# Stepwise changes to a minibinder against a bacterial ACB domain-containing protein

The target is a bacterial ACB domain-containing protein.

Target sequence: MSLQEQFNQAQADSKNLSERPDNMTLLKIYALFKQGSSGDVTGERPGMTDFVARAKYDAWAGLKGTSQEEAQQQYVDLIEELKG

Starting binder: QSEKFLKRLMRKELRKIKRMKRKAKELGMSTYEYWMLGGGEDEEEGEDEEVDEPVFPILTQFAISVLLNPDADLDNIDELASKLVKKALKKASQ

This is the structural model for those sequences.
């Protein structure tokens, strides 16, 4: 399978993990997905009262500079690890 | 930041969470899937003031846990917000 096909499959698999990852891992999953699908973070950082949205933004921003291909590979690797 | 202020912020976040759970259900997907696809990001109502406060990371973790817990009881948001803020303040002081 191509990396793009693996990335798409990993996204589907992420919905059926046997154990719920902790919240830090969930933010990492989100961030790698956004970096792999959209590249570097865009838009303004959410305000303080939107602190969950801010956490999502910050997790994605932390991957700034990672290529989409690298992020896709890391996403696939993380999901495979979480599948056990 | 006062406890009353933190309760107000947490109530706002929990109301947003309740709307997100309802929207995900309407779309036929789990709240997890909805949130991962960017659900809730278009409902930003936050203030622009930056506040560095050690309790906010803890509140954030509690909010994400409520969002992704299908059994979370959101019938009394005021009570839940008060409970979570008090718990977070205690944890932040340790």
């Amino acid at each position: 399978m191509s990396l793009q096909e693996q990335f798409n499959q990993a996204q589907a698999d992420s919905k059926n993990l046997s154990e719920r990852p902790d919240n830090m891992t969930l933010l990492k999953i989100y961030a790698l997905f956004k970096q792999g699908s959209s590249g570097d973070v865009t838009g303004e950082r959410p305000g303080m009262t939107d602190f969950v949205a801010r956490a999502k933004y910050d997790a994605w921003a932390g991957l700034k500079g990672t290529s989409q291909e690298e992020a896709q590979q890391q996403y696939v690797d993380l999901i495979e690890e979480l599948k056990g | 930041q006062s406890e009353k202020f933190l309760k107000r912020l947490m109530r706002k976040e929990l109301r947003k969470i309740k709307r997100m759970k309802r929207k995900a259900k309407e779309l036929g997907m789990s709240t997890y899937e909805y949130w991962m696809l960017g659900g809730g990001e278009d409902e930003e109502e936050g203030e622009d003031e930056e506040v560095d406060e050690p309790v906010f990371p803890i509140l954030t973790q509690f909010a994400i846990s409520v969002l992704l817990n299908p059994d979370a009881d959101l019938d009394n948001i005021d009570e839940l917000a008060s409970k979570l803020v008090k718990k977070a303040l205690k944890k932040a002081s340790q």

Nothing here is measured: all structures and binding outcomes are computational predictions.

## Step 1: F5S, E45K, E50R

The F5S/E45K/E50R variant is predicted to bind about as well as its parent, the starting design, which is retained. Binder positions 5 and 50 make no steady target contact before or after. In the binder's loop, Lys45 could complement the target's acidic Glu44 and Asp50, but it only grazes them.

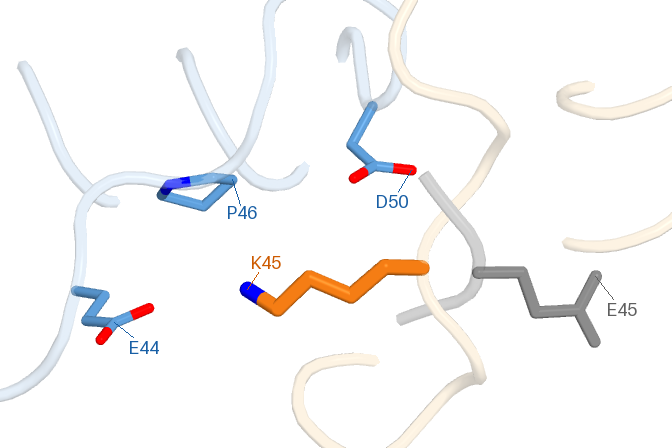
E45K near target Glu44, Pro46 and Asp50, with the old side chain gray, the new one orange and target residues blue. Each close-up shows one of several predicted models, with close polar atoms joined by dashes; the text goes by what most predictions agree on, which may be fewer bonds.

## Step 2: E13D, E50R

Here E13D with E50R lowers predicted binding, so the parent stays. In binder helix 1, Glu13 rests against target Phe51 and Val52. The shorter Asp13 hydrogen-bonds to the Phe51 backbone but loses Val52, while keeping a negative charge near target Asp50. Binder Arg50 was tolerated in step 1, so reduced reach is the likelier cause.

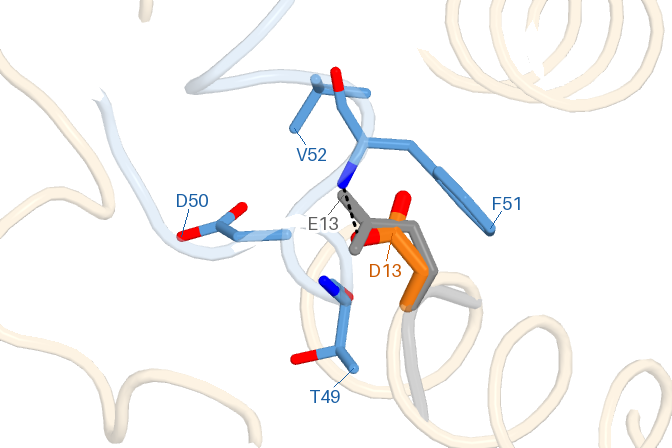
E13D near target Asp50, Phe51 and Val52, with the old binder overlaid on the new pose.

## Step 3: F5E, E13L, V51A

Owing to F5E, E13L and V51A, the modelled complex weakens, and the changes are dropped. Binder Leu13 removes the like charge beside target Asp50 and still meets Phe51 and Val52. Binder Ala51 keeps the contact with target Met48, and position 5 stays unengaged. These contacts do not readily explain the loss.

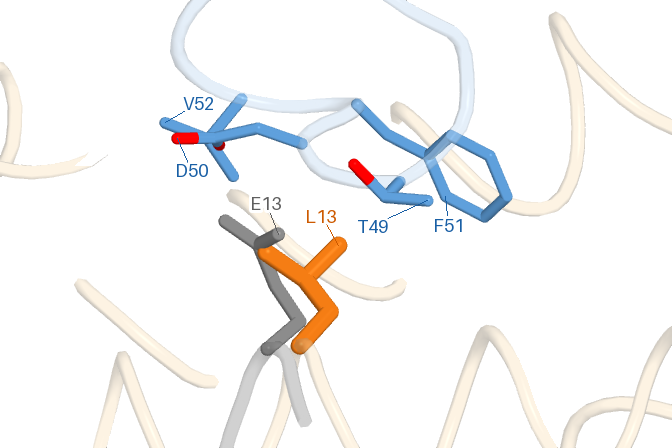
E13L beside target Asp50, Phe51 and Val52.

## Step 4: E13Q, W35F

With E13Q and W35F, predicted affinity stays about where it was, and the parent is kept. Binder Gln13 replaces the charge repulsion with hydrogen bonds to target Asp50 and the backbone of Phe51 and Val52. In binder helix 2, the smaller Phe35 holds target Lys56 but loses Leu27 and Val52. A gain and a loss may be cancelling.

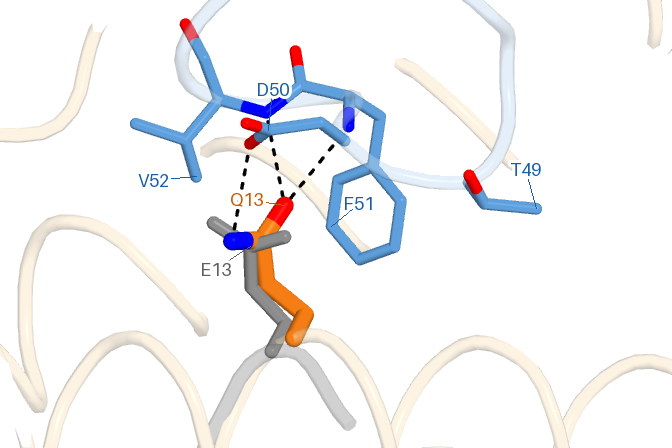
E13Q beside target Asp50, Phe51 and Val52.

## Step 5: E47F, I64E, L68M

The E47F/I64E/L68M variant looks like a far worse binder than the parent in the prediction and is discarded. In binder helix 3, Ile64 nestles against target Asn23, Leu27 and Val52, whereas Glu64 hardly engages them. A carboxylate probably suits this largely nonpolar patch poorly. Binder Phe47 keeps the contact with target Thr49, and binder Met68 adds one with target Leu26.

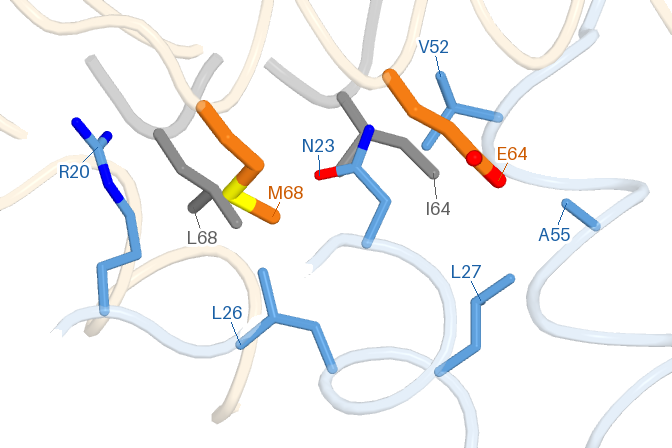
I64E and L68M near target Arg20, Asn23, Leu26, Leu27 and Val52.

## Step 6: F5M, L9F, I64G

Here F5M, L9F and I64G sharply lower predicted binding, and none is kept. Binder Phe9 reaches target Phe51 as well as Thr49, while binder Met5 makes no lasting contact. Gly64, lacking a side chain, gives up the binder's isoleucine contacts, which again points to position 64 without isolating it.

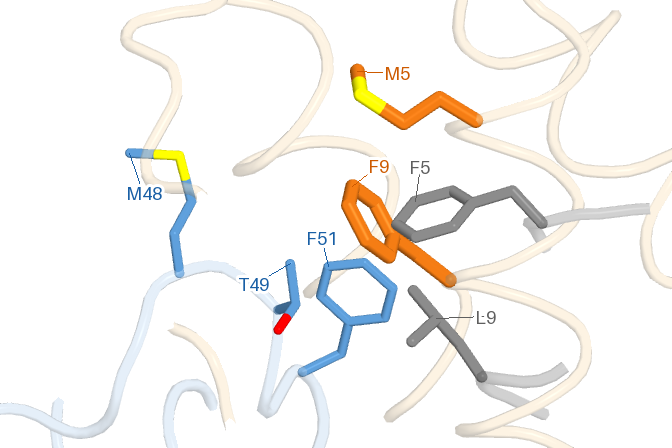
L9F and F5M with target Met48, Thr49 and Phe51.

## Step 7: F56R

Owing to F56R, the modelled complex strengthens, and this variant becomes the parent. In binder helix 3, Phe56 touches only target Met48, while Arg56 lies against both Met48 and Phe51. The broader packing plausibly outweighs a like charge near target Arg54 and a lost salt bridge between binder Glu41 and target Lys56. Binder Glu44 also no longer sits close to the like-charged target Asp50.

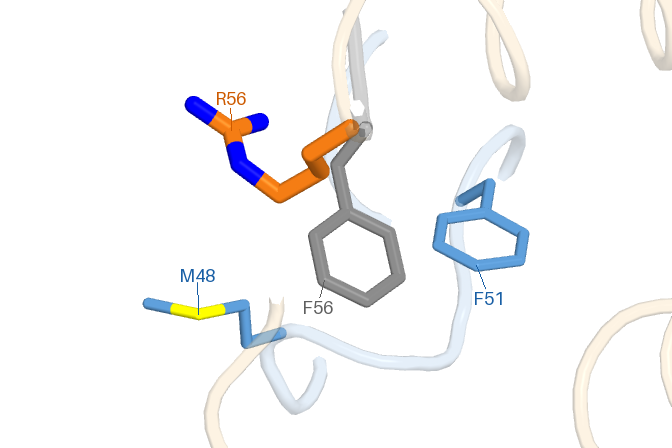
F56R beside target Met48 and Phe51.

## Step 8: T60I, A63E

With T60I and A63E, predicted affinity falls steeply, so the parent stands. In the parent, Thr60 leans on target Phe51 and Ala63 skims target Val52. The variant cannot be placed reliably, leaving its contacts unknown. Extra bulk or charge beside these nonpolar residues may be responsible.

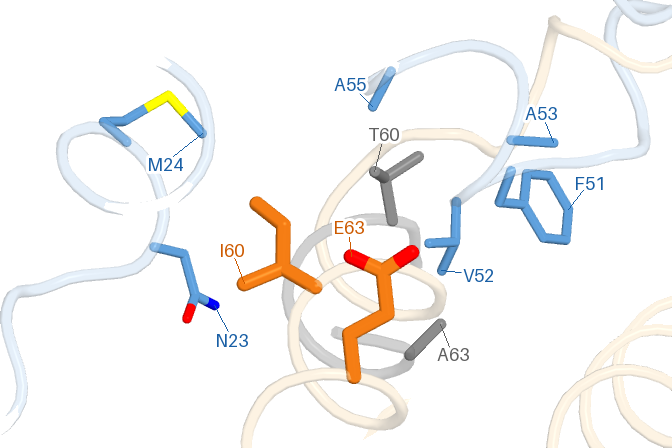
T60I and A63E overlaid on the parent's pose, near target Asn23, Phe51, Val52 and Ala55.

## Step 9: K4E

The K4E variant is predicted to be neither a better nor a worse binder than the parent and is not adopted. Neither side chain at this helix 1 position engages the target steadily, which probably explains why reversing the charge matters little.

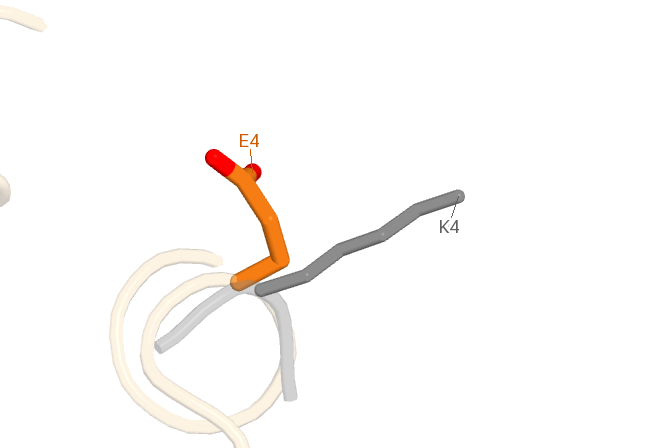
K4E, with no target residue close enough to draw.

## Step 10: E13R, Y32W, W35Q

Here E13R, Y32W and W35Q greatly lower predicted binding and are discarded. All replace binder interface residues: Glu13 and Tyr32 hydrogen-bond to the target backbone at Val52 and Ser14 respectively, and Trp35 covers target Leu27, Val52 and Lys56. No dependable arrangement emerges for the variant, and the loss cannot be assigned to one change.

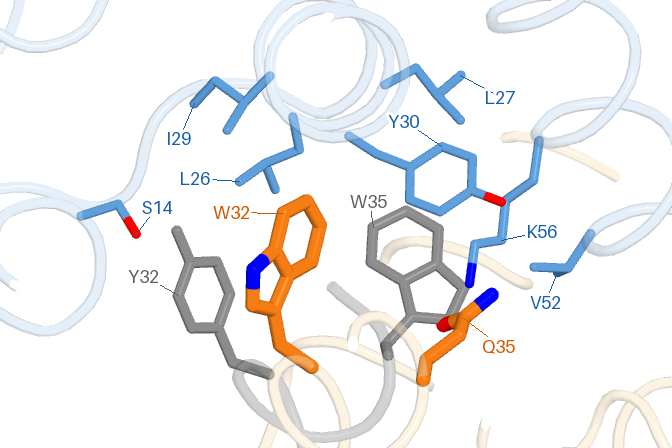
Y32W and W35Q overlaid on the parent's pose, near target Ser14, Leu26, Leu27, Val52 and Lys56.

## Step 11: W35Y, E50K, L68D

Owing to W35Y, E50K and L68D, the modelled complex weakens greatly, and the parent remains. Binder Tyr35 loses target Leu27, and binder Lys50 loosens a contact with target Met48. Binder Asp68 touches target Arg20 but gives up the backbone hydrogen bond to it, along with packing against target Leu26. Reduced nonpolar contact is a plausible shared cause.

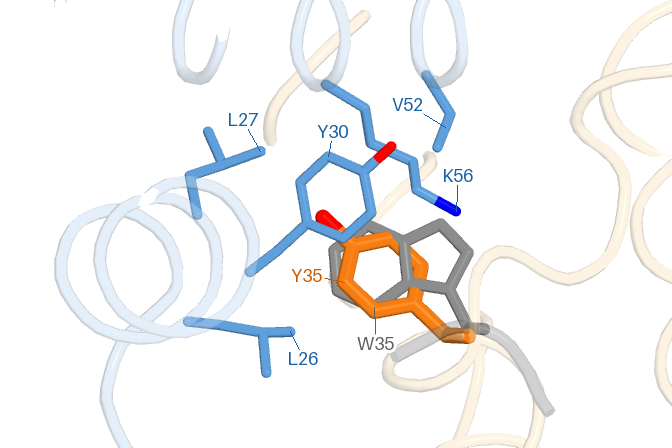
W35Y among target Leu26, Leu27, Tyr30, Val52 and Lys56.

## Step 12: K16W, I64R

With K16W and I64R, computed affinity falls sharply, and both are dropped. The variant's placement is too uncertain to read contacts from. Tryptophan cannot reproduce binder Lys16's salt bridge to target Asp50, and binder Arg64 would bring a charge to target Leu27 and Val52. Either could hurt.

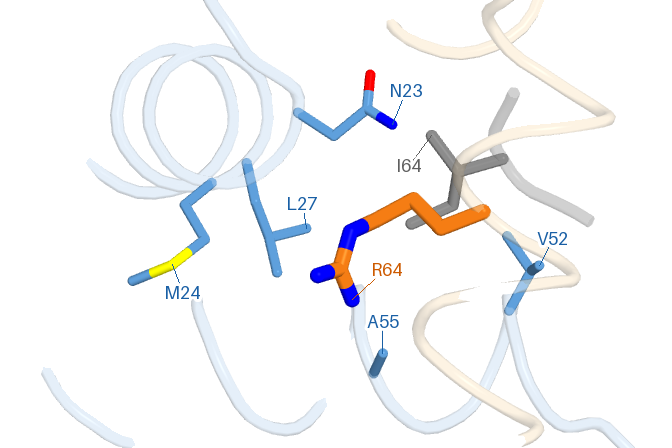
I64R near target Asn23, Leu27, Val52 and Ala55.

## Step 13: E49Y, L68M

The E49Y/L68M variant looks like a better binder in the prediction and becomes the parent. In the binder's loop, Tyr49 settles against target Thr49, which glutamate only brushed. Binder Met68 keeps target Leu26 and the backbone hydrogen bond to Arg20, and now also packs against that arginine. The salt bridge from binder Glu41 to target Lys56 returns. Added packing from either change may contribute.

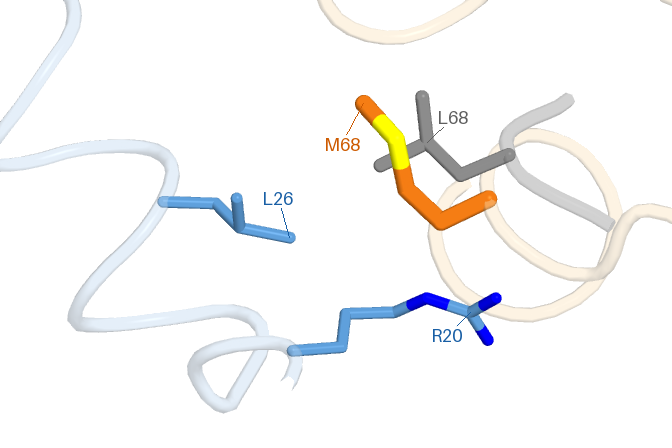
L68M beside target Arg20 and Leu26.

## Step 14: I64M

Here I64M keeps predicted binding steady, so the parent retains Ile64. Methionine meets the same target residues, Asn23, Leu27 and Val52. Set against the glutamate, glycine and arginine variants, this suggests that the site needs nonpolar bulk more than one exact shape.

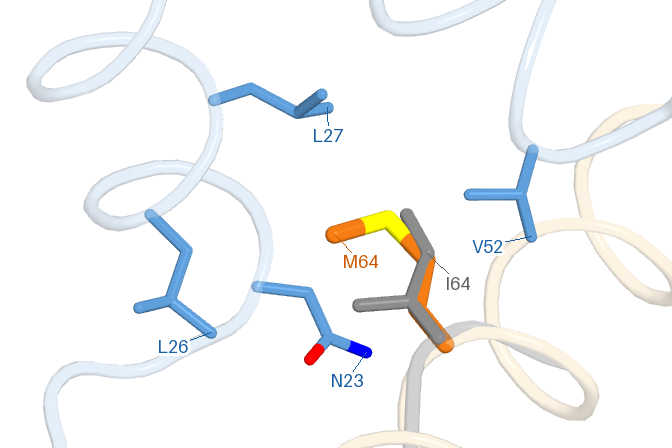
I64M among target Asn23, Leu26, Leu27 and Val52.

## Step 15: R56H, A63T

Owing to R56H and A63T, the modelled complex weakens, and neither is kept. Binder His56 retains target Met48 and Phe51 and adds a hydrogen bond to the Met48 backbone. Binder Thr63 now presses on target Val52, while binder Ile64 loses that contact. Threonine may displace a more useful neighbour, though the two changes are not separated.

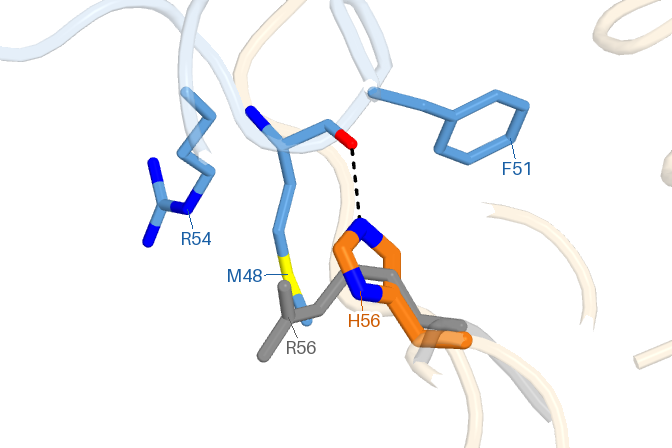
R56H beside target Met48, Phe51 and Arg54.

## Step 16: E13V

With E13V, predicted affinity falls, and the parent keeps Glu13. Valine still touches target Phe51 and removes the like charge near Asp50, but cannot make the side-chain hydrogen bond to the Val52 backbone. Together with earlier variants, this suggests a preference for a polar side chain of glutamate's length.

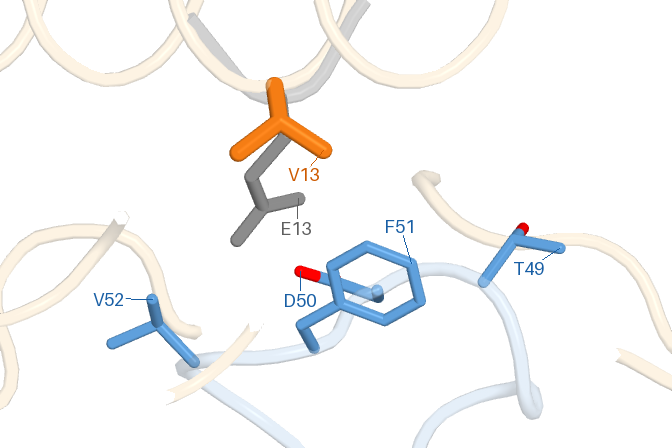
E13V beside target Asp50, Phe51 and Val52.

## Step 17: M20L, Y49E, L67A

The M20L/Y49E/L67A variant is predicted to bind better than the parent and is adopted. Binder position 20 stays off the interface, the restored Glu49 only brushes target Met48 and Thr49, and binder Ala67 loses a faint contact with target Val52. These local contacts do not explain the gain, although binder Leu37 newly meets target Phe33, perhaps through a small shift.

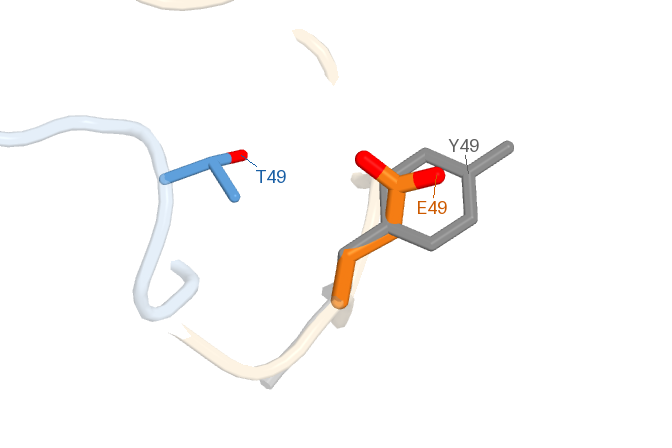
Y49E beside target Thr49.

## The resulting design: M20L, F56R, L67A, L68M

The step 17 variant is the best overall and is predicted to bind far better than the start, with a confidently modelled interface.

Final binder: QSEKFLKRLMRKELRKIKRLKRKAKELGMSTYEYWMLGGGEDEEEGEDEEVDEPVRPILTQFAISVAMNPDADLDNIDELASKLVKKALKKASQ

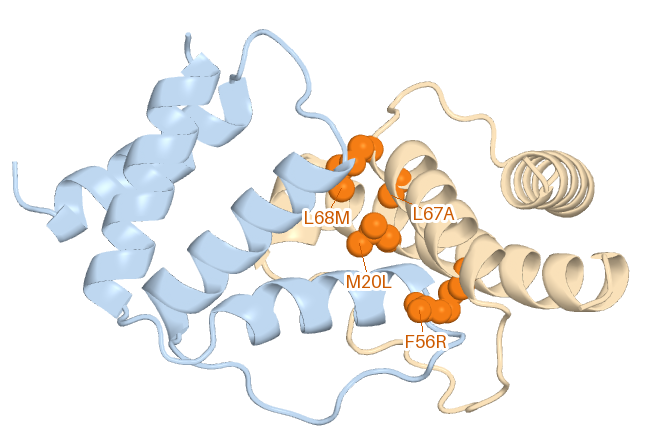
The final complex, with the target pale blue, the binder pale orange and side chains that differ from the start as orange spheres.

## What this target wants

The predictions favor covering two largely nonpolar target patches. Around target Met48 and Phe51, the binder uses Leu9, Met10, Leu59, Thr60 and the long Arg56, the only change shown to help on its own. Around target Leu26, Leu27 and Val52, they favor a large aromatic at binder position 35 and isoleucine or methionine at 64, supported by binder Tyr32, Met36 and Met68.

Among polar contacts, the predictions favor glutamate, or possibly glutamine, at binder position 13 to reach the target backbone. The final model also keeps salt bridges from binder Lys16, Glu33 and Glu41 to target Asp50, Lys15 and Lys56, respectively.

The predictions disfavor charge or glycine at binder position 64, shorter or nonpolar residues at 13, and probably larger residues at 63 or aspartate at 68. Most of these warnings come from combined changes, so they remain inferences.